The starting design is a 79-residue minibinder that lays two helices against an archaeal muconolactone isomerase domain-containing protein.

Starting binder: SSARELADAAFAEMARESLEFQRRLREYMARRIQEARDRGASPEELAELQRELRREYAQAVSDSFYELGKRYERPVDEN

Target, possibly one domain of the full protein: MATYFGLWKANTSLPPPPTPAEQIKQQEGFDALLRGQLKSGRLREVHAFLEGGAGYFITGDVTEEQAFEELALWSPFVNFELHRTIPFPKASEIVLRALSKRAGKA

Folding the sequences together gives this model.
């Protein structure tokens, strides 16, 4: 299991709903799905960039399959770039261990 | 806790339902396009139909998020 960092970008090839009322309903649907994902703990944070149409998110501690499933729900609306992460102190430990092996300090 | 485990299981079931719904909508769109081809629709007519179907697909999916989200957030207490 791991925490994932992702970038999201609205799919601009989809035509918007034709009326403001339909656009509002679509946004309410997105908000409802996001609230569900946040409440389940599968998403930890979701943010939009102020320039609009894009943002980032951070998952909870999830399996690779769960992370992929969470993204699939948003098809066709959103395109994603997803990165598996580890805490920086852990990453540093791994790097130092690898460097110590090269230096022959094992 | 068991409350978090129940919420996760409920969301997973709703996610499965949503993905299946989206798959059925894509199959419907494919059938509509093929029927238009069989009737001799021009490439221009097919492109316009595809655009309309994609709009309808997106609306149906987002509407379903609203309905599924309501069920997930607050189950109705029924006696």
């Amino acid at each position: 299991m791991a925490t994932y960092f992702g970038l999201w970008k609205a799919n601009t090839s989809l035509p918007p709903p034709p009326t403001p009322a339909e656009q509002i309903k679509q946004q309410e649907g997105f908000d409802a799905l996001l609230r569900g994902q946040l409440k389940s703990g599968r998403l930890r944070e979701v943010h939009a960039f102020l320039e609009g149409g894009a943002g980032y998110f951070i998952t909870g501690d999830v399996t690779e399959e769960q992370a992929f499933e969470e993204l699939a729900l948003w098809s066709p609306f959103v395109n994603f770039e997803l990165h598996r992460t580890i805490p920086f102190p852990k990453a540093s430990e791994i790097v130092l261990r690898a460097l110590s092996k090269r230096a022959g300090k094992a | 806790s068991s409350a978090r485990e129940l919420a996760d299981a409920a969301f997973a079931e709703m996610a499965r339902e949503s993905l299946e719904f989206q798959r059925r909508l894509r199959e419907y769109m494919a059938r509509r396009i093929q029927e238009a081809r069989d009737r001799g629709a021009s490439p221009e007519e097919l492109a316009e139909l595809q655009r309309e179907l994609r709009r309808e697909y997106a609306q149906a999916v987002s509407d379903s998020f609203y309905e599924l989200g309501k069920r997930y957030e607050r189950p109705v207490d029924e006696n």

All structures and binding outcomes here are computed predictions, with no laboratory measurement behind them.

On the binder's first helix, F11, A15 and L19 gather around target L73, while D8 forms a salt bridge with target R42. On its second helix, F65 rests against target G29, F30, L33 and F77, and D63 and E73 pair with target K25 and R35, respectively. Each design below is compared with the baseline, the best design up to that point.

## Design 1: F65D

What happens when F65D puts aspartate in place of a phenylalanine on the second helix? Predicted binding is weaker, and the substitution is dropped. The original ring covers a nonpolar patch made of target G29, F30, L33 and F77, where a short, charged side chain is probably costly to bury. The variant cannot be placed reliably, so its contacts are unknown.

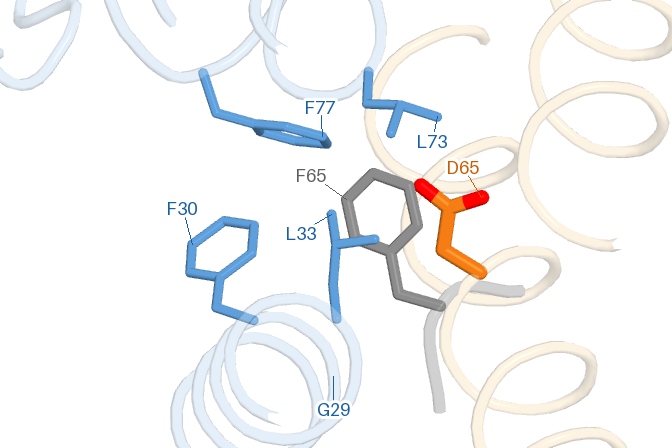
F65D beside target G29, F30, L33 and F77, with the old side chain gray, the new one orange and target residues blue. Here and below, any dashes link polar atoms that lie close in one sampled model; some don't hold up in repeat predictions, and the text doesn't count them.

## Design 2: R54Q

Does removing a positive charge with R54Q matter? The calculation is about indifferent, so the baseline stays. Binder R54 only grazes target N11, S13 and L14, and glutamine is similarly loose beside target L14 and P76. There appears to be little to gain or lose in this exchange.

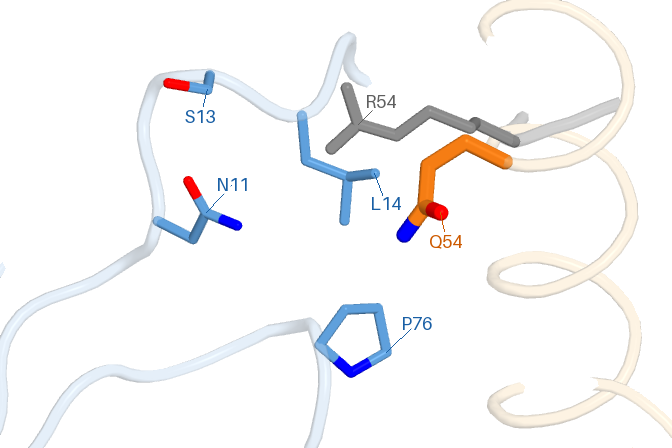
R54Q near target N11, S13, L14 and P76.

## Design 3: A12Q

How does the first helix take the longer, polar side chain of A12Q? It is predicted to be harmless, but brings no gain and is not kept. Alanine and glutamine both just brush target R42, so the extra reach finds no firm partner.

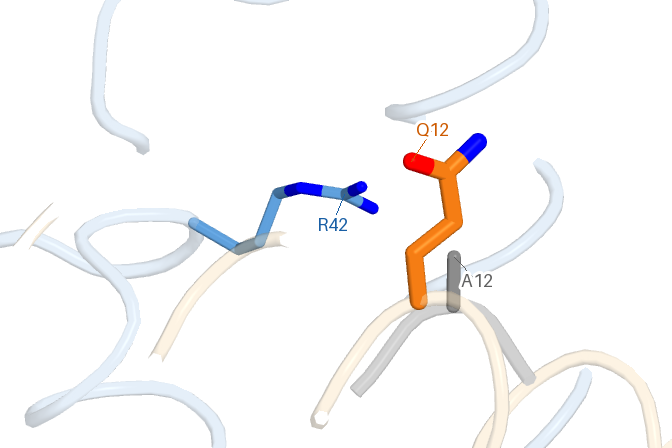
A12Q next to target R42.

## Design 4: R54Y/D63R/F65E

What comes of rearranging the second helix's charges with R54Y/D63R/F65E? The design underperforms badly in silico and is discarded, with no dependable placement on the target. D63R replaces the acidic partner of target K25 with a like charge, and F65E brings an acid to the nonpolar patch. Either could hurt, the latter echoing F65D, but their effects cannot be separated from each other or from R54Y.

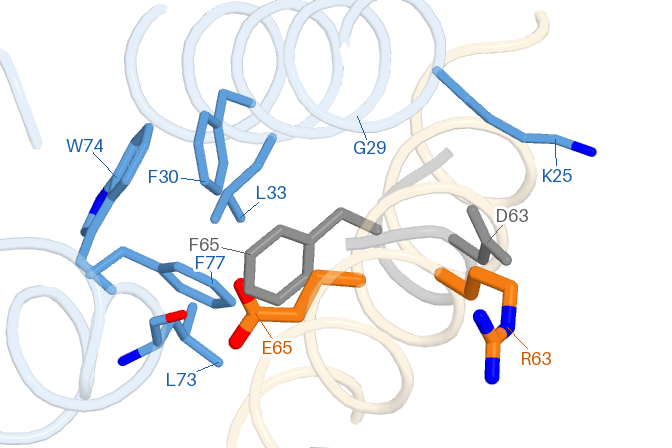
F65E and D63R with target K25, F30, L33, W74 and F77 among their neighbors.

## Design 5: R54T/A58W/G69I

How does R54T/A58W/G69I fare, shortening one side chain and enlarging two? It is strongly disfavored by the calculation, and the starting design remains the baseline. Binder A58 normally sits against target L14 and F77, and binder G69 lies just within reach of target A32. Bulky replacements may crowd these spots, though the variant's position is too uncertain to confirm that.

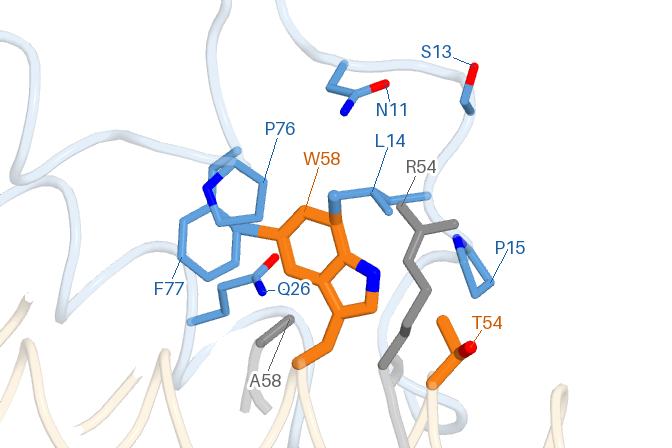
A58W and R54T near target S13, L14, P15, P76 and F77.

## Design 6: R51L

What does R51L do by trading a charge for a nonpolar side chain? It outperforms the starting design in silico and becomes the baseline. Arginine has no lasting contact here, whereas leucine settles against target P15, whose ring plausibly suits a hydrocarbon partner.

Elsewhere, binder R54 gains a hydrogen bond to the backbone of target S13, and binder F65 reaches target W74. Binder F11 loses its contacts with target L33, G36 and Q37, so the effect is not purely local.

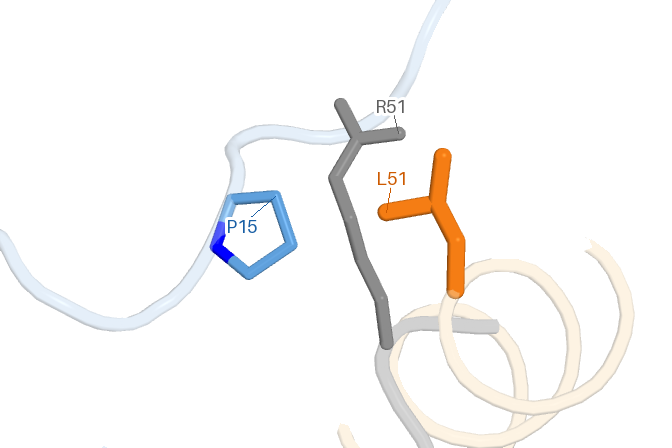
R51L beside target P15.

## Design 7: K70F

And if K70F turns a lysine into phenylalanine? Predicted binding is much stronger, and K70F joins R51L in the baseline. Neither side chain touches the target steadily, so direct contacts do not explain the result. The gains lie elsewhere: binder R4 hydrogen-bonds to the backbone of target D61, binder D8 bonds to target Q66, and binder L68 meets target L73. The substitution may alter how the whole binder sits.

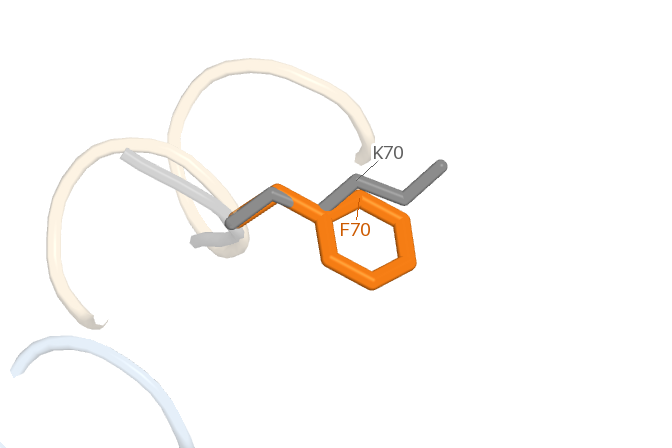
K70F on the binder, with no target residue near enough to be drawn.

## Design 8: A9P/L19Q/Y66N

What follows when A9P/L19Q/Y66N changes both helices? The combination is predicted to be very harmful and is set aside. Binder Y66 lies against target K25, E28 and G29 and makes hydrogen bonds there, while N66 only skims the surface. Binder Q19 keeps leucine's contact with target A72 and adds a bond to its backbone. Binder position 9 has no stable contact either way, but proline could disrupt its helix. No single substitution can be assigned the blame.

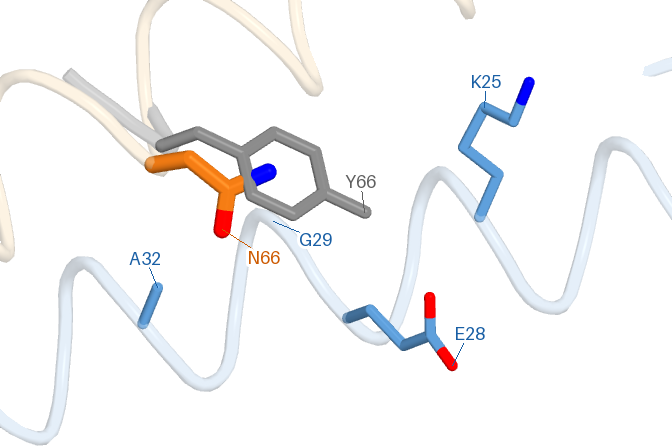
Y66N facing target K25, E28, G29 and A32.

## Design 9: L51E

How does an acid compare with leucine in L51E? Predicted binding is far weaker, so leucine stays. Glutamate hardly reaches target P15, and the distant hydrogen bonds from binder R4 and D8 to target D61 and Q66 disappear. Since leucine does better than residues of either charge, nonpolar character seems to be what counts here.

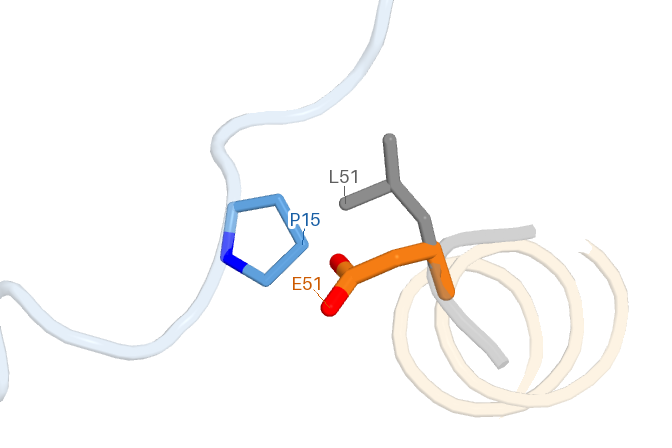
L51E alongside target P15.

## Design 10: R4L

What is the effect of R4L, an arginine-to-leucine exchange near the binder's N-terminus? The calculation disfavors it heavily, and arginine is retained. Although binder R4 lies near the like-charged target R42, it hydrogen-bonds to the backbone of target D61. Leucine's side chain cannot do that and merely grazes target S40 and G41. Binder Q22 and R54 also lose bonds to the target backbone, which added packing by binder F11 apparently cannot offset.

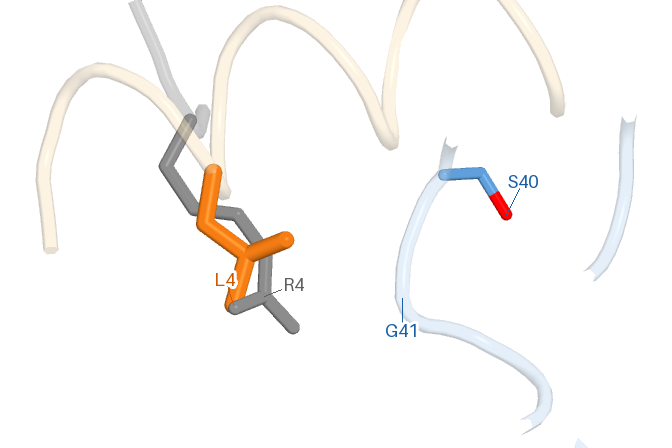
R4L near target S40 and G41, with the old binder laid onto the new pose.

## Design 11: V61M/Y66N/P75F

Where does V61M/Y66N/P75F take the second helix? The set is predicted to be helpful, and all three substitutions enter the baseline. Binder M61 covers target P76 and F77, as valine does. Binder N66 keeps tyrosine's packing and backbone hydrogen bond at target K25 but gives up target E28 and G29. Binder position 75 makes no persistent contact before or after.

The wider interface shifts too: binder F11 gains target Q37 and E69, while binder L51 leaves target P15. The credit belongs to the set, and Y66N's presence in design 8 shows how little a combination can say about one member.

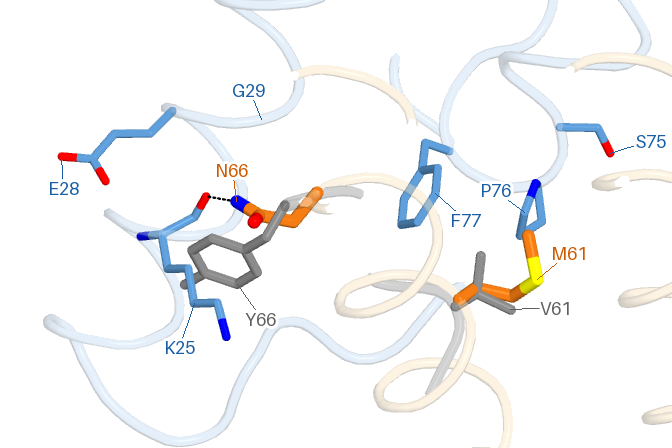
Y66N and V61M near target K25, E28, P76 and F77, with the old binder laid onto the new pose.

## Design 12: A15S/Y72I/E73L

How does this baseline respond to A15S/Y72I/E73L? Predicted binding falls sharply, and the design is dropped without a trustworthy bound structure. In the baseline, binder Y72 lies across target L33, G36 and Q37 and hydrogen-bonds to target S40. Isoleucine lacks both ring and hydroxyl, a plausible cost. However, A15S also alters a contact with target E69, and E73L removes the charge that pairs with target R35.

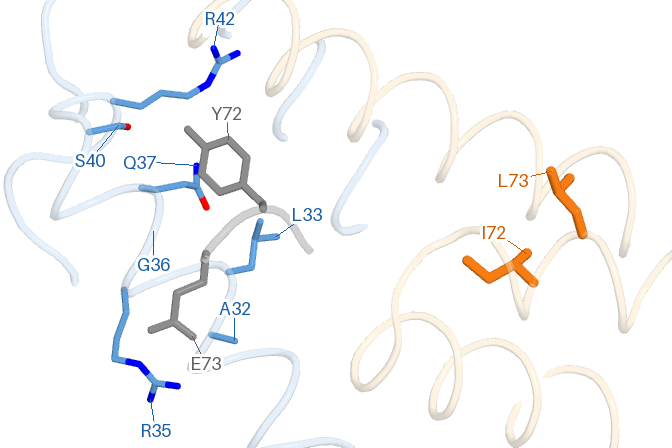
Y72I and E73L near target L33, R35, G36, Q37 and S40, with the variant laid onto the earlier design's pose.

## Design 13: A12L/Q22R/Y72L

What about leucine at that position, as part of A12L/Q22R/Y72L? This design also underperforms by a wide margin in silico, leaving the baseline unchanged. No convincing placement emerges. Losing the tyrosine is again a suspect, but Q22R may also upset glutamine's hydrogen bonds to the backbone of target A72 and S75. Binder A12 has only a glancing contact with target E69 to lose.

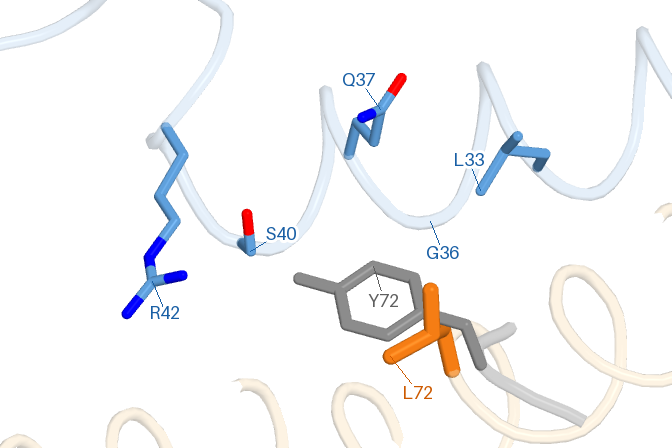
Y72L beside target L33, G36, Q37, S40 and R42.

## Design 14: R4L/F11Q/G69F

What does the calculation make of R4L/F11Q/G69F? It strongly disfavors the design, which has no reliable bound position and is not kept. Binder F11 is surrounded by target L33, Q37, R42, E69, E70 and L73, a site glutamine would probably fill poorly. G69F adds bulk close to target G29, A32 and L33. Yet R4L alone is very damaging in design 10, so the cost of the other two remains uncertain.

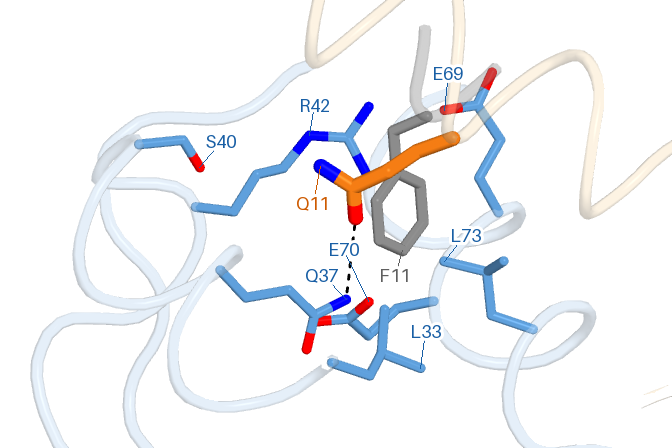
F11Q among target L33, Q37, R42, E69, E70 and L73.

## Design 15: Q59T

Does shortening a polar side chain with Q59T make a difference? Predicted binding is about the same, and glutamine stays. Binder Q59 only brushes target P18 and E22, and threonine makes no regular contact, which suggests a peripheral position. Binder M14 also loses touch with target L73, at no evident cost.

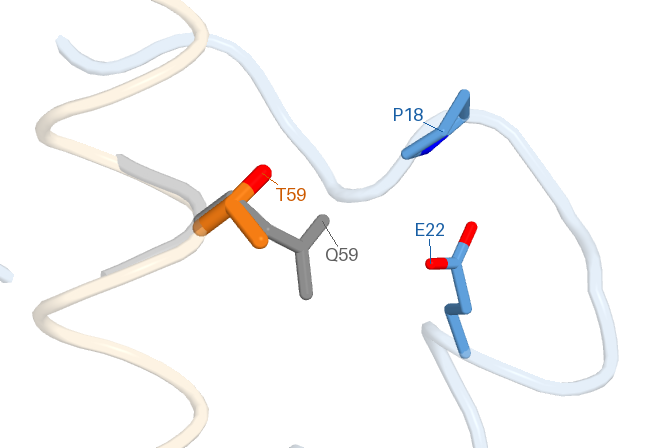
Q59T near target P18 and E22.

## Design 16: A58G/F65M/N66Y

What happens when A58G/F65M/N66Y changes the middle of the interface? The trio is predicted to be harmless, though it does not displace the baseline. Binder M65 retains phenylalanine's contacts with target F30, L33, W74 and F77. Binder G58 has a looser hold on target L14 than alanine, and binder Y66 touches target K25 without asparagine's hydrogen bond. Set against the acidic variants, this suggests that binder position 65 needs hydrophobic bulk more than a ring, although the three effects could offset one another.

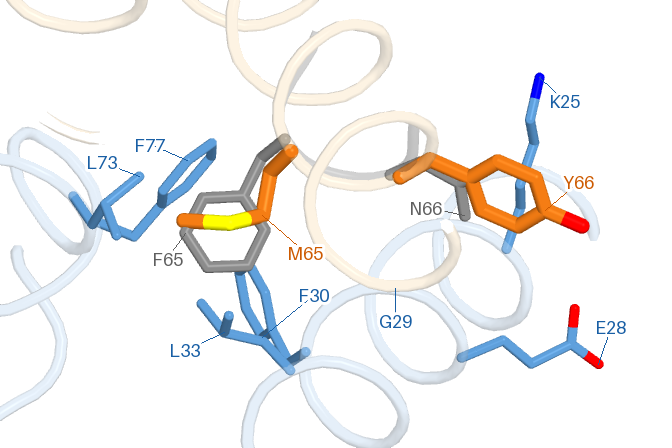
F65M and N66Y facing target K25, E28, F30, L33 and F77.

## Design 17: F70H

How does a smaller, more polar ring do in F70H? It performs about as well as the baseline in silico, and phenylalanine is kept. In the current baseline, binder F70 does reach the target, at E28, G29 and A32. Histidine holds only the A32 contact, so the broader coverage seems dispensable.

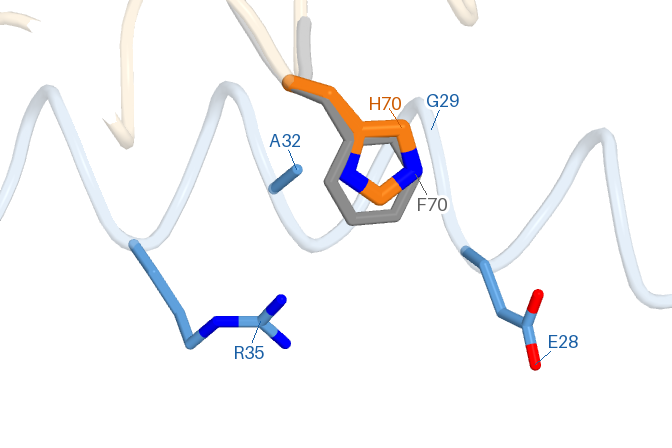
F70H near target E28, G29, A32 and R35.

## Design 18: E73L

What does E73L do on its own? Predicted binding is essentially unchanged, so the baseline stands. Leucine loses the salt bridge to target R35 but still rests against target A32 and R35. The charge pair thus appears optional, which points suspicion in design 12 toward Y72I, A15S or the combination.

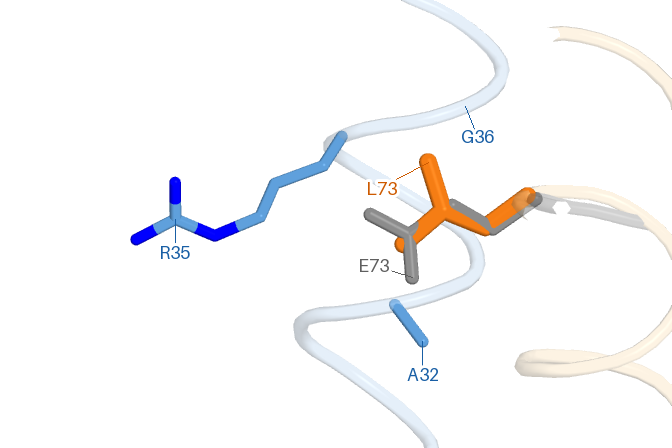
E73L beside target A32, R35 and G36.

## What the target wants

The best design overall is design 11, which carries R51L/V61M/Y66N/K70F/P75F. Its predicted binding is far stronger than the starting design's, and its interface is modelled with confidence.

Final binder: SSARELADAAFAEMARESLEFQRRLREYMARRIQEARDRGASPEELAELQLELRREYAQAMSDSFNELGFRYERFVDEN

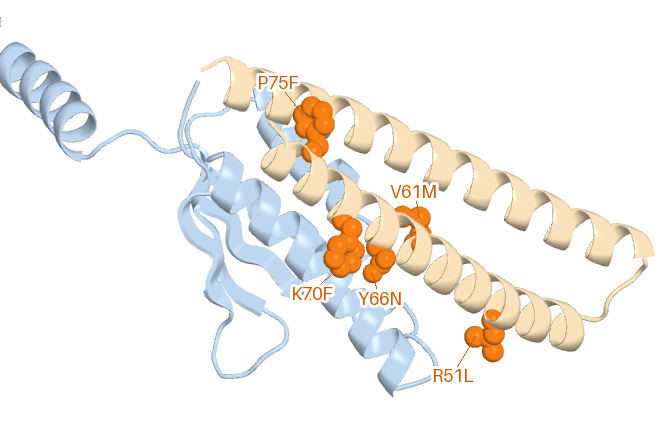
The final complex, with the target pale blue, the binder pale orange and side chains that differ from the start shown as orange spheres.

The predictions favor a large hydrophobic side chain at binder position 65, covering target F30, L33, W74 and F77, with a nonpolar neighbor at 61 over target P76 and F77. They also appear to favor the binder's aromatic F11 and Y72, although these are only ever replaced alongside other residues. Leucine at binder position 51 is preferred to arginine or glutamate, even though its contact with target P15 does not persist. At binder position 70, phenylalanine is much preferred to lysine, and histidine serves about equally in the final design.

Among polar contacts, the clearest case is for keeping binder R4, which bonds to the backbone of target G41 and D61. The modelled interface also draws on binder D8 at target R42 and Q66, and on bonds from binder Q22, R54 and N66 to the target backbone. Binder positions 59 and 73 look more forgiving.

The calculations argue against acids at binder positions 51 and 65 and leucine at 4. More tentatively, since the evidence comes from combinations, they discourage bulky residues at 58 and 69, aliphatic replacements for Y72, and proline within the first helix.